# Shaping a minibinder against a RelE/ParE family toxin

The target is a RelE/ParE family toxin from a type II toxin-antitoxin system: MVVYKTRWFDRWSRKHGLQDLSLCNAVDEMMAGLYDADLGGGLFKKRIAREGQGKRSGFRTLIATNKGNRWIFVFGFPKNQRSNIDKDEQEALKRLASELLSYTDEDLEKAKLEDELIGVNCHEEN

The starting design is a minibinder of 83 residues: QSLNLKNMSKKKKIMYLFFKELRAMRKKIIKKGKGDDDDDDDDDDDDDDDDDEDKKKEEIEDMFEFYKYLKRMFFKIFKKLLQ

In silico complex, binder last:
Amino acid sequence: MVVYKTRWFDRWSRKHGLQDLSLCNAVDEMMAGLYDADLGGGLFKKRIAREGQGKRSGFRTLIATNKGNRWIFVFGFPKNQRSNIDKDEQEALKRLASELLSYTDEDLEKAKLEDELIGVNCHEEN
Amino acid sequence: QSLNLKNMSKKKKIMYLFFKELRAMRKKIIKKGKGDDDDDDDDDDDDDDDDDEDKKKEEIEDMFEFYKYLKRMFFKIFKKLLQ
């Protein structure tokens, strides 16, 4: 099982303070069947809450996954910034998910070398 | 050659739809970023936005960066379809 961020998501999550540990916990929850919506094409919605933060809010994220070895965070927004994604965004995200999930192992290695996909280390801290 | 939906390959259809989606996103970003025109126009009123202005700017920045990312991915997909 490998978890990735797209280049955009990596930058966005750093900007908004969404840490890799929270992404790892979200994937663990999704593996246990806890996700918010299946949008089709391997694209899923998952809320990442901030425990103890109370009222402000967490984040909504969108994850492309085959529910096996590939889990890729592709989009996200803070819940207090906007309430939803629109239809054009959803369709574009489904196309992006389809492309990323169609990657061969060679494509995946190339994307990692180009820093287009960034690995998330969920089980080790070095 | 002119595009004919009846003869359009699945790959060309995907490319057209992705392009439409990107154009729609760009239009929204421009509209939000202008705030409109600004000046005068009118709208007039005004206000409301003071406290929310930082949230709007942040949203616009996130949307613009995402649009740029998607545009780059579209170009990669497009090159792949042409091969």

The target's site has a hydrophobic center, formed by Trp8, Phe75, Leu93 and Leu96, and a charged rim that includes Lys15, Arg82, Asp88, Arg95 and Glu116. The binder's first helix lies along the target's Asp86 to Arg95 stretch, while its second crosses the center.

All structures and binding effects here come from a predictive model, not from laboratory measurements. Each round makes mutations in the reference, the best binder so far, and they carry forward only if they improve on it.

## The charged rim and the middle of the second helix

What happens with isoleucine in place of Lys28 and tyrosine in place of Glu61? Predicted affinity is lower. The original residues form salt bridges with the target's Asp86 and Lys15, respectively. Losing those charge pairs may be the cost, though the model cannot place the variant reliably.

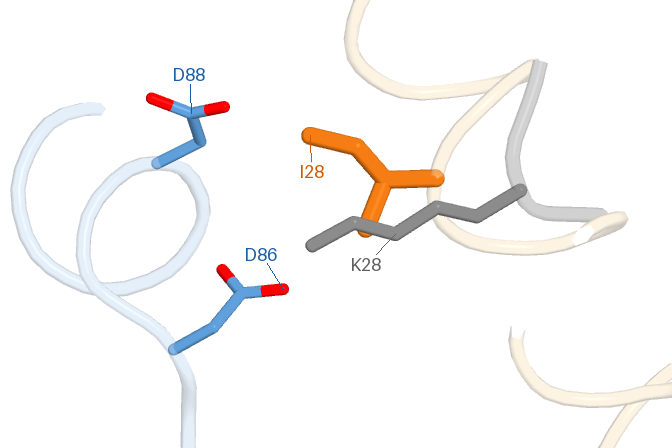
Isoleucine (orange) in place of Lys28 (gray), with the target's Asp86 and Asp88 (blue). Throughout, dashed lines are the polar contacts of just the one model drawn; the description keeps to bonds found in a majority of the models.

How about leucine in place of Glu58, histidine in place of Glu61 and tyrosine in place of Leu70? By the model, this design is far less likely to bind. The old side chains meet the target's His16, Lys15 and Leu96, in that order. Tyrosine might crowd the center while histidine gives up a salt bridge, but the new pose is too uncertain to tell.

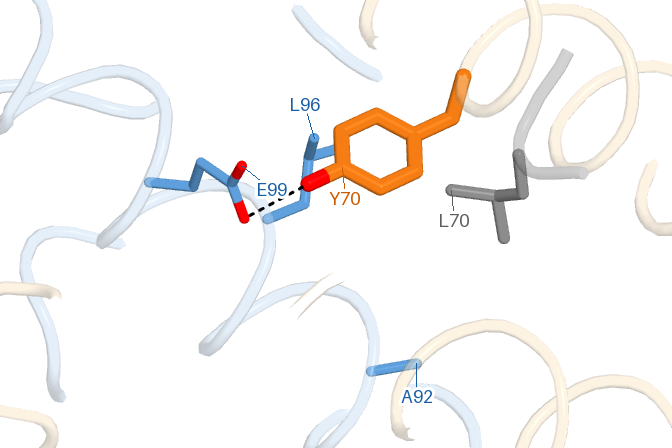
Tyrosine in place of Leu70, with the target's Ala92, Leu96 and Glu99.

What follows from asparagine in place of Glu21, arginine in place of Glu65 and alanine in place of Leu70? Predicted affinity falls. The two glutamates pair with the target's Arg95 and Arg11, and the leucine rests on its Leu96. No dependable pose emerges, but removing one charge, reversing another and trimming a hydrophobic contact could each contribute.

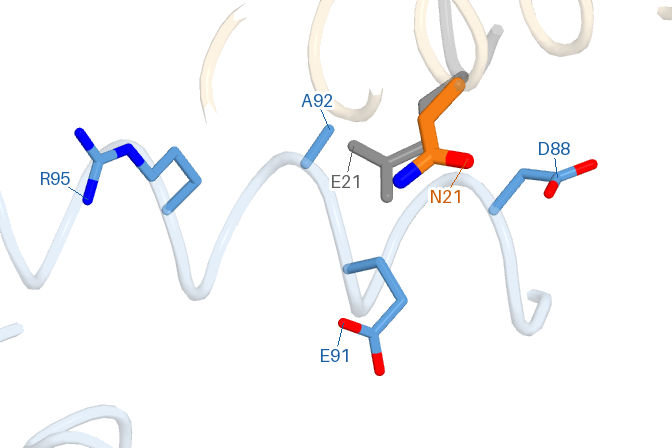
Asparagine in place of Glu21, with the target's Asp88, Glu91, Ala92 and Arg95.

And alanine in place of Glu58, with methionine in place of Glu59? Predicted affinity is about the same, so the starting design remains the reference. Alanine leaves the target's His16 and only grazes its Lys15 and Gln81. Methionine keeps the contact with the target's Gln81 but loses the salt bridge to its Arg82. Neither glutamate appears essential.

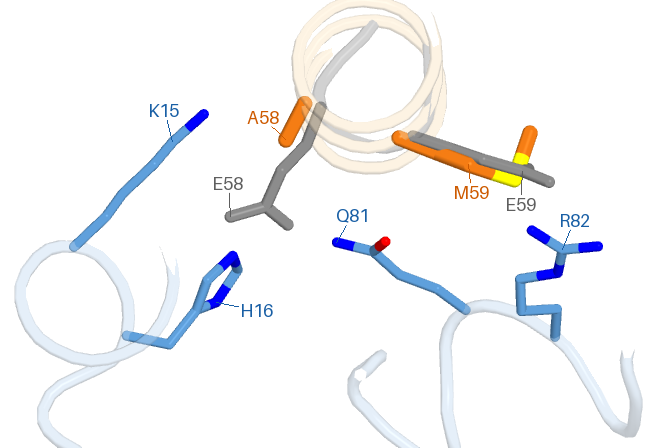
Methionine in place of Glu59 and alanine in place of Glu58, with the target's Lys15, His16, Gln81 and Arg82.

What do leucine in place of Asp62 and proline in place of Phe66 do? They leave predicted affinity far lower. The aspartate hydrogen-bonds to the target's Trp12 and His16 and pairs with its Lys15, while the phenylalanine sits against its Trp8, Phe75 and Leu93. The variant's placement is unresolved, but leucine cannot supply those polar bonds, and proline tends to break helices.

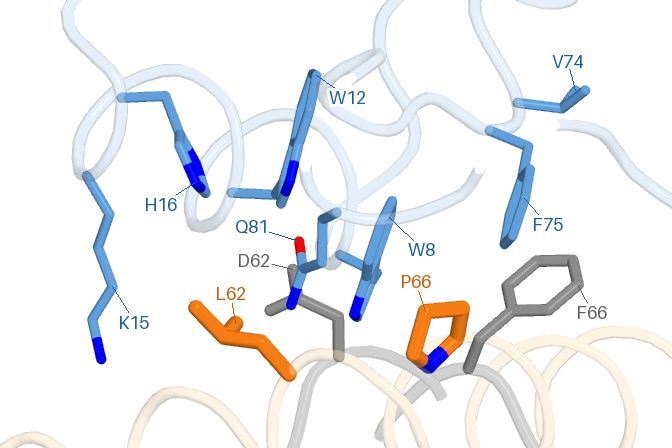
Leucine in place of Asp62 and proline in place of Phe66, with target residues including Trp8, Trp12, Lys15, His16 and Phe75.

## Around the target's Arg82 and Trp8

What comes of methionine in place of Phe18 and tyrosine in place of Glu59? The design is far more likely to bind, by the model, and becomes the reference. Methionine stays on the target's Arg95 but leaves its Ala92, and the binder's Phe74 now touches both. Tyrosine keeps the contact with the target's Gln81 and lies against its Arg82, replacing the salt bridge. The binder's Met63 also reaches the target's Phe75. Broader packing plausibly explains the gain, though neither mutation can claim it alone.

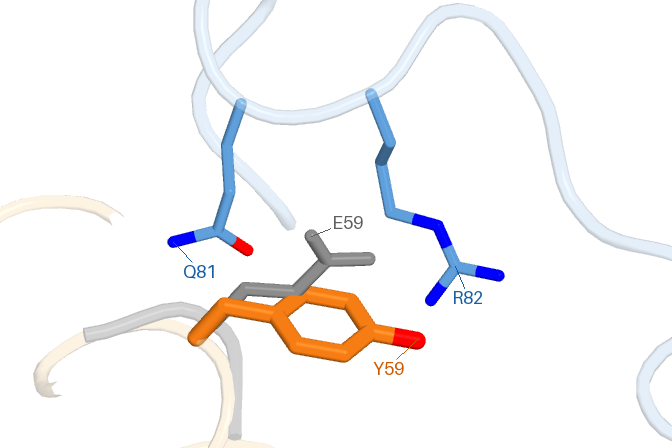
Tyrosine in place of Glu59, with the target's Gln81 and Arg82.

Where do glycine in place of Ala24, isoleucine in place of Met25 and tryptophan in place of Tyr69 lead? Predicted affinity is higher, and all three join the reference. Glycine nearly lets go of the target's Asp88, while isoleucine covers that residue as well as methionine's old partner, Glu89. Tryptophan preserves the packing against the target's Thr6, Trp8 and Leu96 and adds a hydrogen bond to its Glu116. A broad ring with a hydrogen-bond donor may suit this border between center and rim.

Other contacts change too, so the credit is uncertain. The binder's Lys32 and Tyr59 gain hydrogen bonds to the target's Gln81 backbone and Arg82, respectively. Meanwhile, the binder's Glu61 loses its salt bridge, and its Asp62 no longer hydrogen-bonds to the target's Trp12.

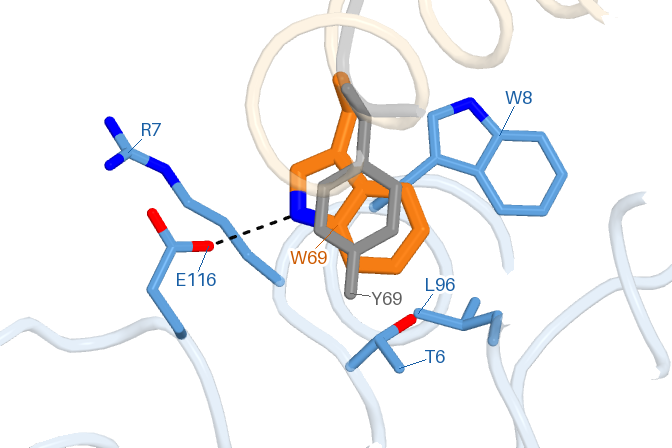
Tryptophan in place of Tyr69, with the target's Thr6, Arg7, Trp8, Leu96 and Glu116.

What about glutamine in place of Met73 and asparagine in place of Gln83? The model finds binding less likely. The new glutamine still touches the target's Leu96 and adds a hydrogen bond to its Glu116, while binder position 83 has no lasting partner either way. A polar amide may suit that leucine less well than methionine does, and the binder's Lys20 also loses a salt bridge to the target's Asp88.

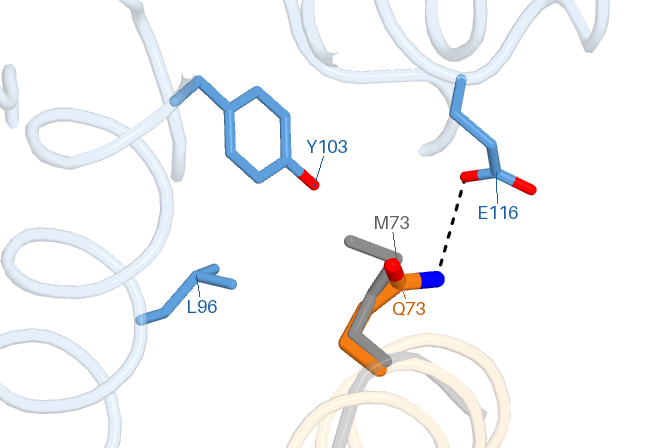
Glutamine in place of Met73, with the target's Leu96, Tyr103 and Glu116.

How does the binder fare with glutamate in place of Asp43, proline in place of Asp62 and arginine in place of Met63? Its predicted affinity is much lower. Position 43 stays out of the interface. Proline gives up aspartate's polar network and just brushes the target's Trp8. Arginine trades packing on the target's Trp8 and Phe75 for salt bridges to its Asp86 and Glu89, close to its positive Arg82. The pose shifts, and the new bridges apparently cannot repay the losses.

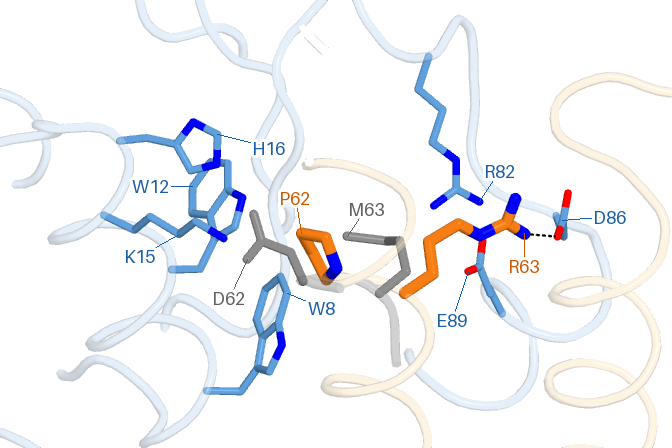
Arginine in place of Met63 and proline in place of Asp62, with target residues including Trp8, Lys15, Arg82, Asp86 and Glu89.

What if the design has aspartate in place of Glu58, glutamate in place of Tyr59 and serine in place of Trp69? Binding becomes far less likely, by the model. The reference's glutamate touches the target's Lys15, and its two rings cover the patches around the target's Arg82 and Trp8. Lost aromatic surface is a reasonable suspect, although there is no trustworthy pose to confirm it.

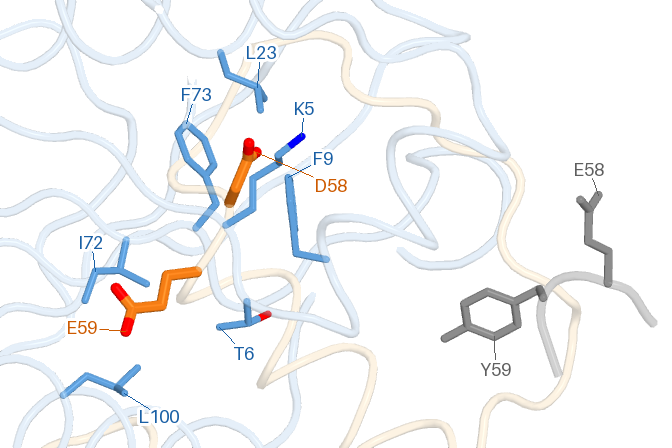
Glutamate in place of Tyr59 and aspartate in place of Glu58, overlaid on the reference pose, with target residues including Lys5, Thr6, Phe9 and Phe73.

## The binder's loops and helical faces

What is the effect of asparagine in place of Gln1 and serine in place of Asp42? Predicted affinity is essentially unchanged, and the reference stays. Neither loop position holds a lasting contact with the target before or after, which probably explains the indifference.

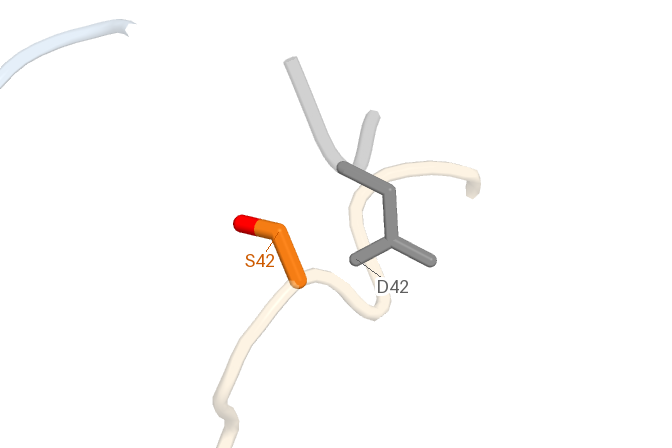
Serine in place of Asp42, with the reference overlaid on the new pose and no target residue near enough to draw.

How does a round with arginine in place of Glu21, valine in place of Ile25 and leucine in place of Ile77 turn out? Predicted affinity drops steeply. Leucine keeps the contact with the target's Glu99, but arginine loses the salt bridge to its Arg95, and valine leaves its Asp88 and Glu89. The binder shifts, and its Met18, Lys20 and Lys32 lose their partners too. The charge reversal may help dislodge the first helix.

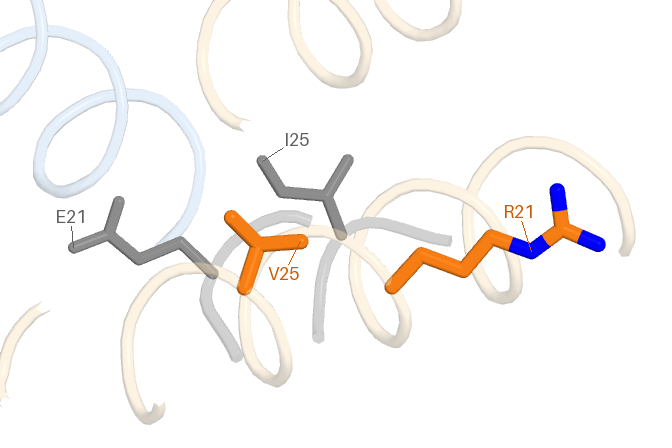
Arginine in place of Glu21 and valine in place of Ile25, with the reference overlaid on the new pose and no target residue within drawing range.

And tyrosine in place of both Asp62 and Lys76? The model makes this design much less likely to bind. Tyr62 retains a backbone hydrogen bond to the target's Trp8 and leans on its Arg11 and Lys15, but aspartate's salt bridge and its hydrogen bond to the target's His16 disappear. Tyr76 finds nothing to replace lysine's pairing with the target's Glu114. Rings seem a poor trade for charge at one or both positions.

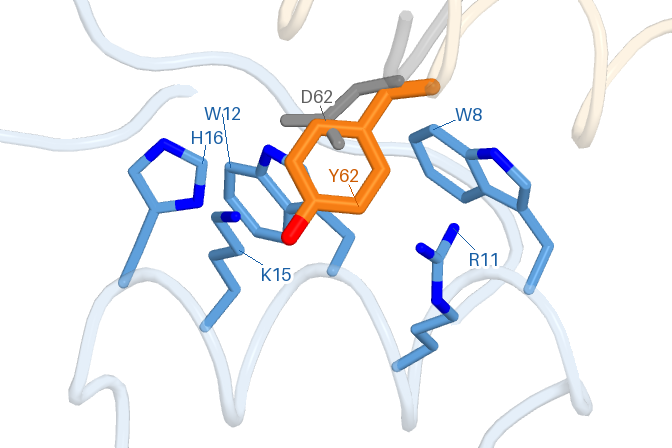
Tyrosine in place of Asp62, with the target's Trp8, Arg11, Trp12, Lys15 and His16.

## Along the target's strand from Val74 to Pro78

What happens with phenylalanine in place of Met63 and glycine in place of Ile77? Predicted affinity is far lower. Methionine fits against the target's Trp8 and Phe75, and isoleucine against its Glu99. A rigid ring might fit poorly and glycine might loosen the helix, but the model settles on no clear arrangement.

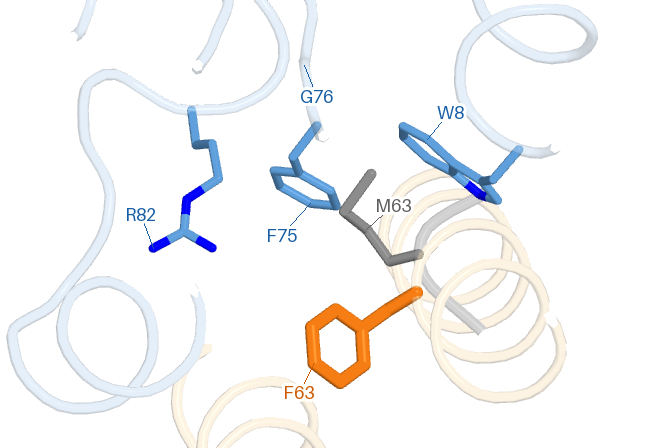
Phenylalanine in place of Met63, with the target's Trp8, Phe75, Gly76 and Arg82.

How do glutamine in place of Tyr59 and isoleucine in place of Met63 compare with the reference? They make binding less likely, by the model. Where tyrosine spans the target's Pro78, Gln81 and Arg82, glutamine reaches only Gln81. Isoleucine loses methionine's hold on the target's Trp8 and Phe75. New salt bridges from the binder's Lys28 and Glu61 apparently do not offset the thinner packing.

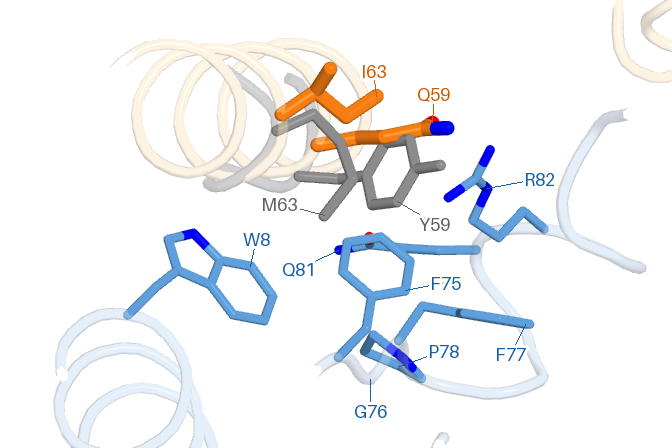
Glutamine in place of Tyr59 and isoleucine in place of Met63, with target residues including Trp8, Phe75, Pro78, Gln81 and Arg82.

What about arginine in place of Lys28 and tyrosine in place of Phe66? Predicted affinity is lower. Arginine adds a salt bridge to an existing contact with the target's Asp86, and tyrosine meets the target's Trp8, Phe75 and Leu93, as phenylalanine does. The contacts do not explain the decline, though a hydroxyl in hydrophobic surroundings could be costly.

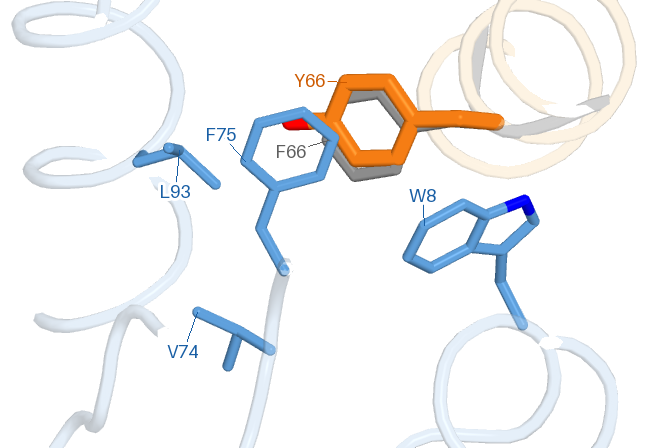
Tyrosine in place of Phe66, with the target's Trp8, Val74, Phe75 and Leu93.

Where do aspartate in place of Met18 and glutamine in place of Tyr59 leave the design? It is far less likely to bind, by the model. The old residues pack against the target's Arg95 and its Arg82 patch, and the new contacts cannot be read with confidence. The earlier round with this glutamine loses less, hinting that aspartate adds a penalty, though the accompanying mutations differ.

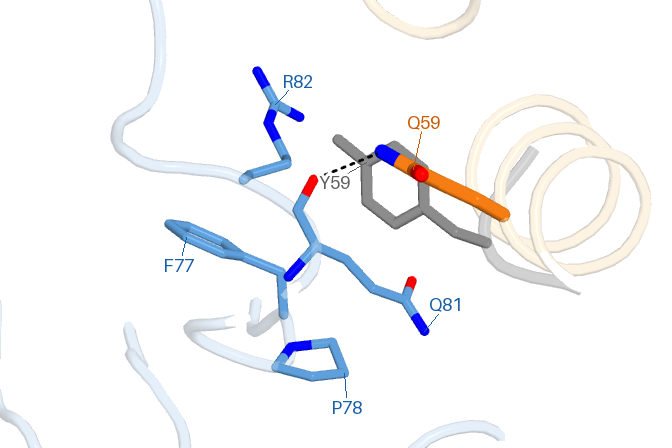
Glutamine in place of Tyr59, with the target's Phe77, Pro78, Gln81 and Arg82.

What results from leucine in place of Tyr59, isoleucine in place of Asp62 and leucine in place of Arg72? Predicted affinity is much lower. The original side chains make polar bonds to the target's Arg82, Lys15, His16 and Glu116. Hydrocarbon side chains cannot reproduce these, which is a plausible cause, although the variant's pose remains in doubt.

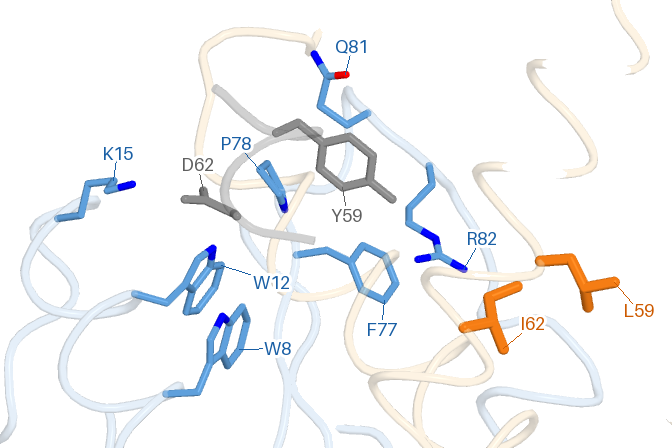
Isoleucine in place of Asp62 and leucine in place of Tyr59, overlaid on the reference pose, with target residues including Trp12, Lys15, Pro78 and Arg82.

## The whole interface

The best design by prediction comes from the seventh round and carries Met18, Gly24, Ile25, Tyr59 and Trp69: QSLNLKNMSKKKKIMYLMFKELRGIRKKIIKKGKGDDDDDDDDDDDDDDDDDEDKKKEYIEDMFEFYKWLKRMFFKIFKKLLQ

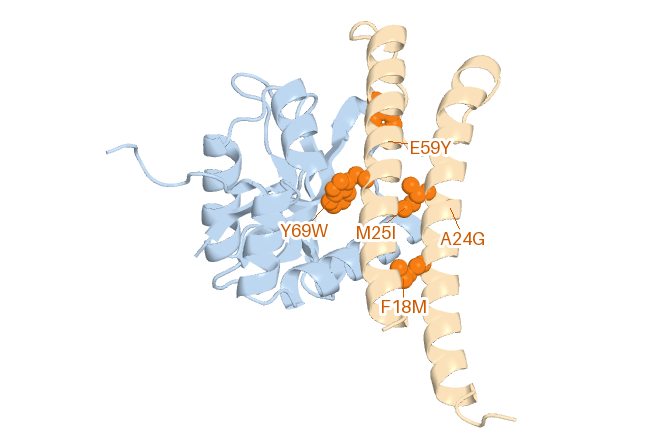
The final complex, with the target pale blue, the binder pale orange and side chains that differ from the start as orange spheres.

What does this target want from a binder? Because the mutations come in groups, each preference is an inference. On the binder's second helix, the predictions favor tyrosine at 59 against the target's Pro78, Gln81 and Arg82, followed by Met63, Phe66, Trp69 and Met73 over the hydrophobic center. They favor a small acidic side chain at 62, facing the target's Lys15 and His16.

On the first helix, they favor Met18 and Ile25 for packing, and Glu21 opposite the target's Arg95. The binder's basic Arg72, Lys76 and Lys80 complement the acidic part of the rim, while its loop positions 1 and 42 appear tolerant.

The predictions disfavor proline in the second helix, reversed charges at salt bridges, polar groups in the hydrophobic center, and smaller side chains in place of the interface rings. An extra hydrogen bond or salt bridge does not by itself assure higher predicted affinity.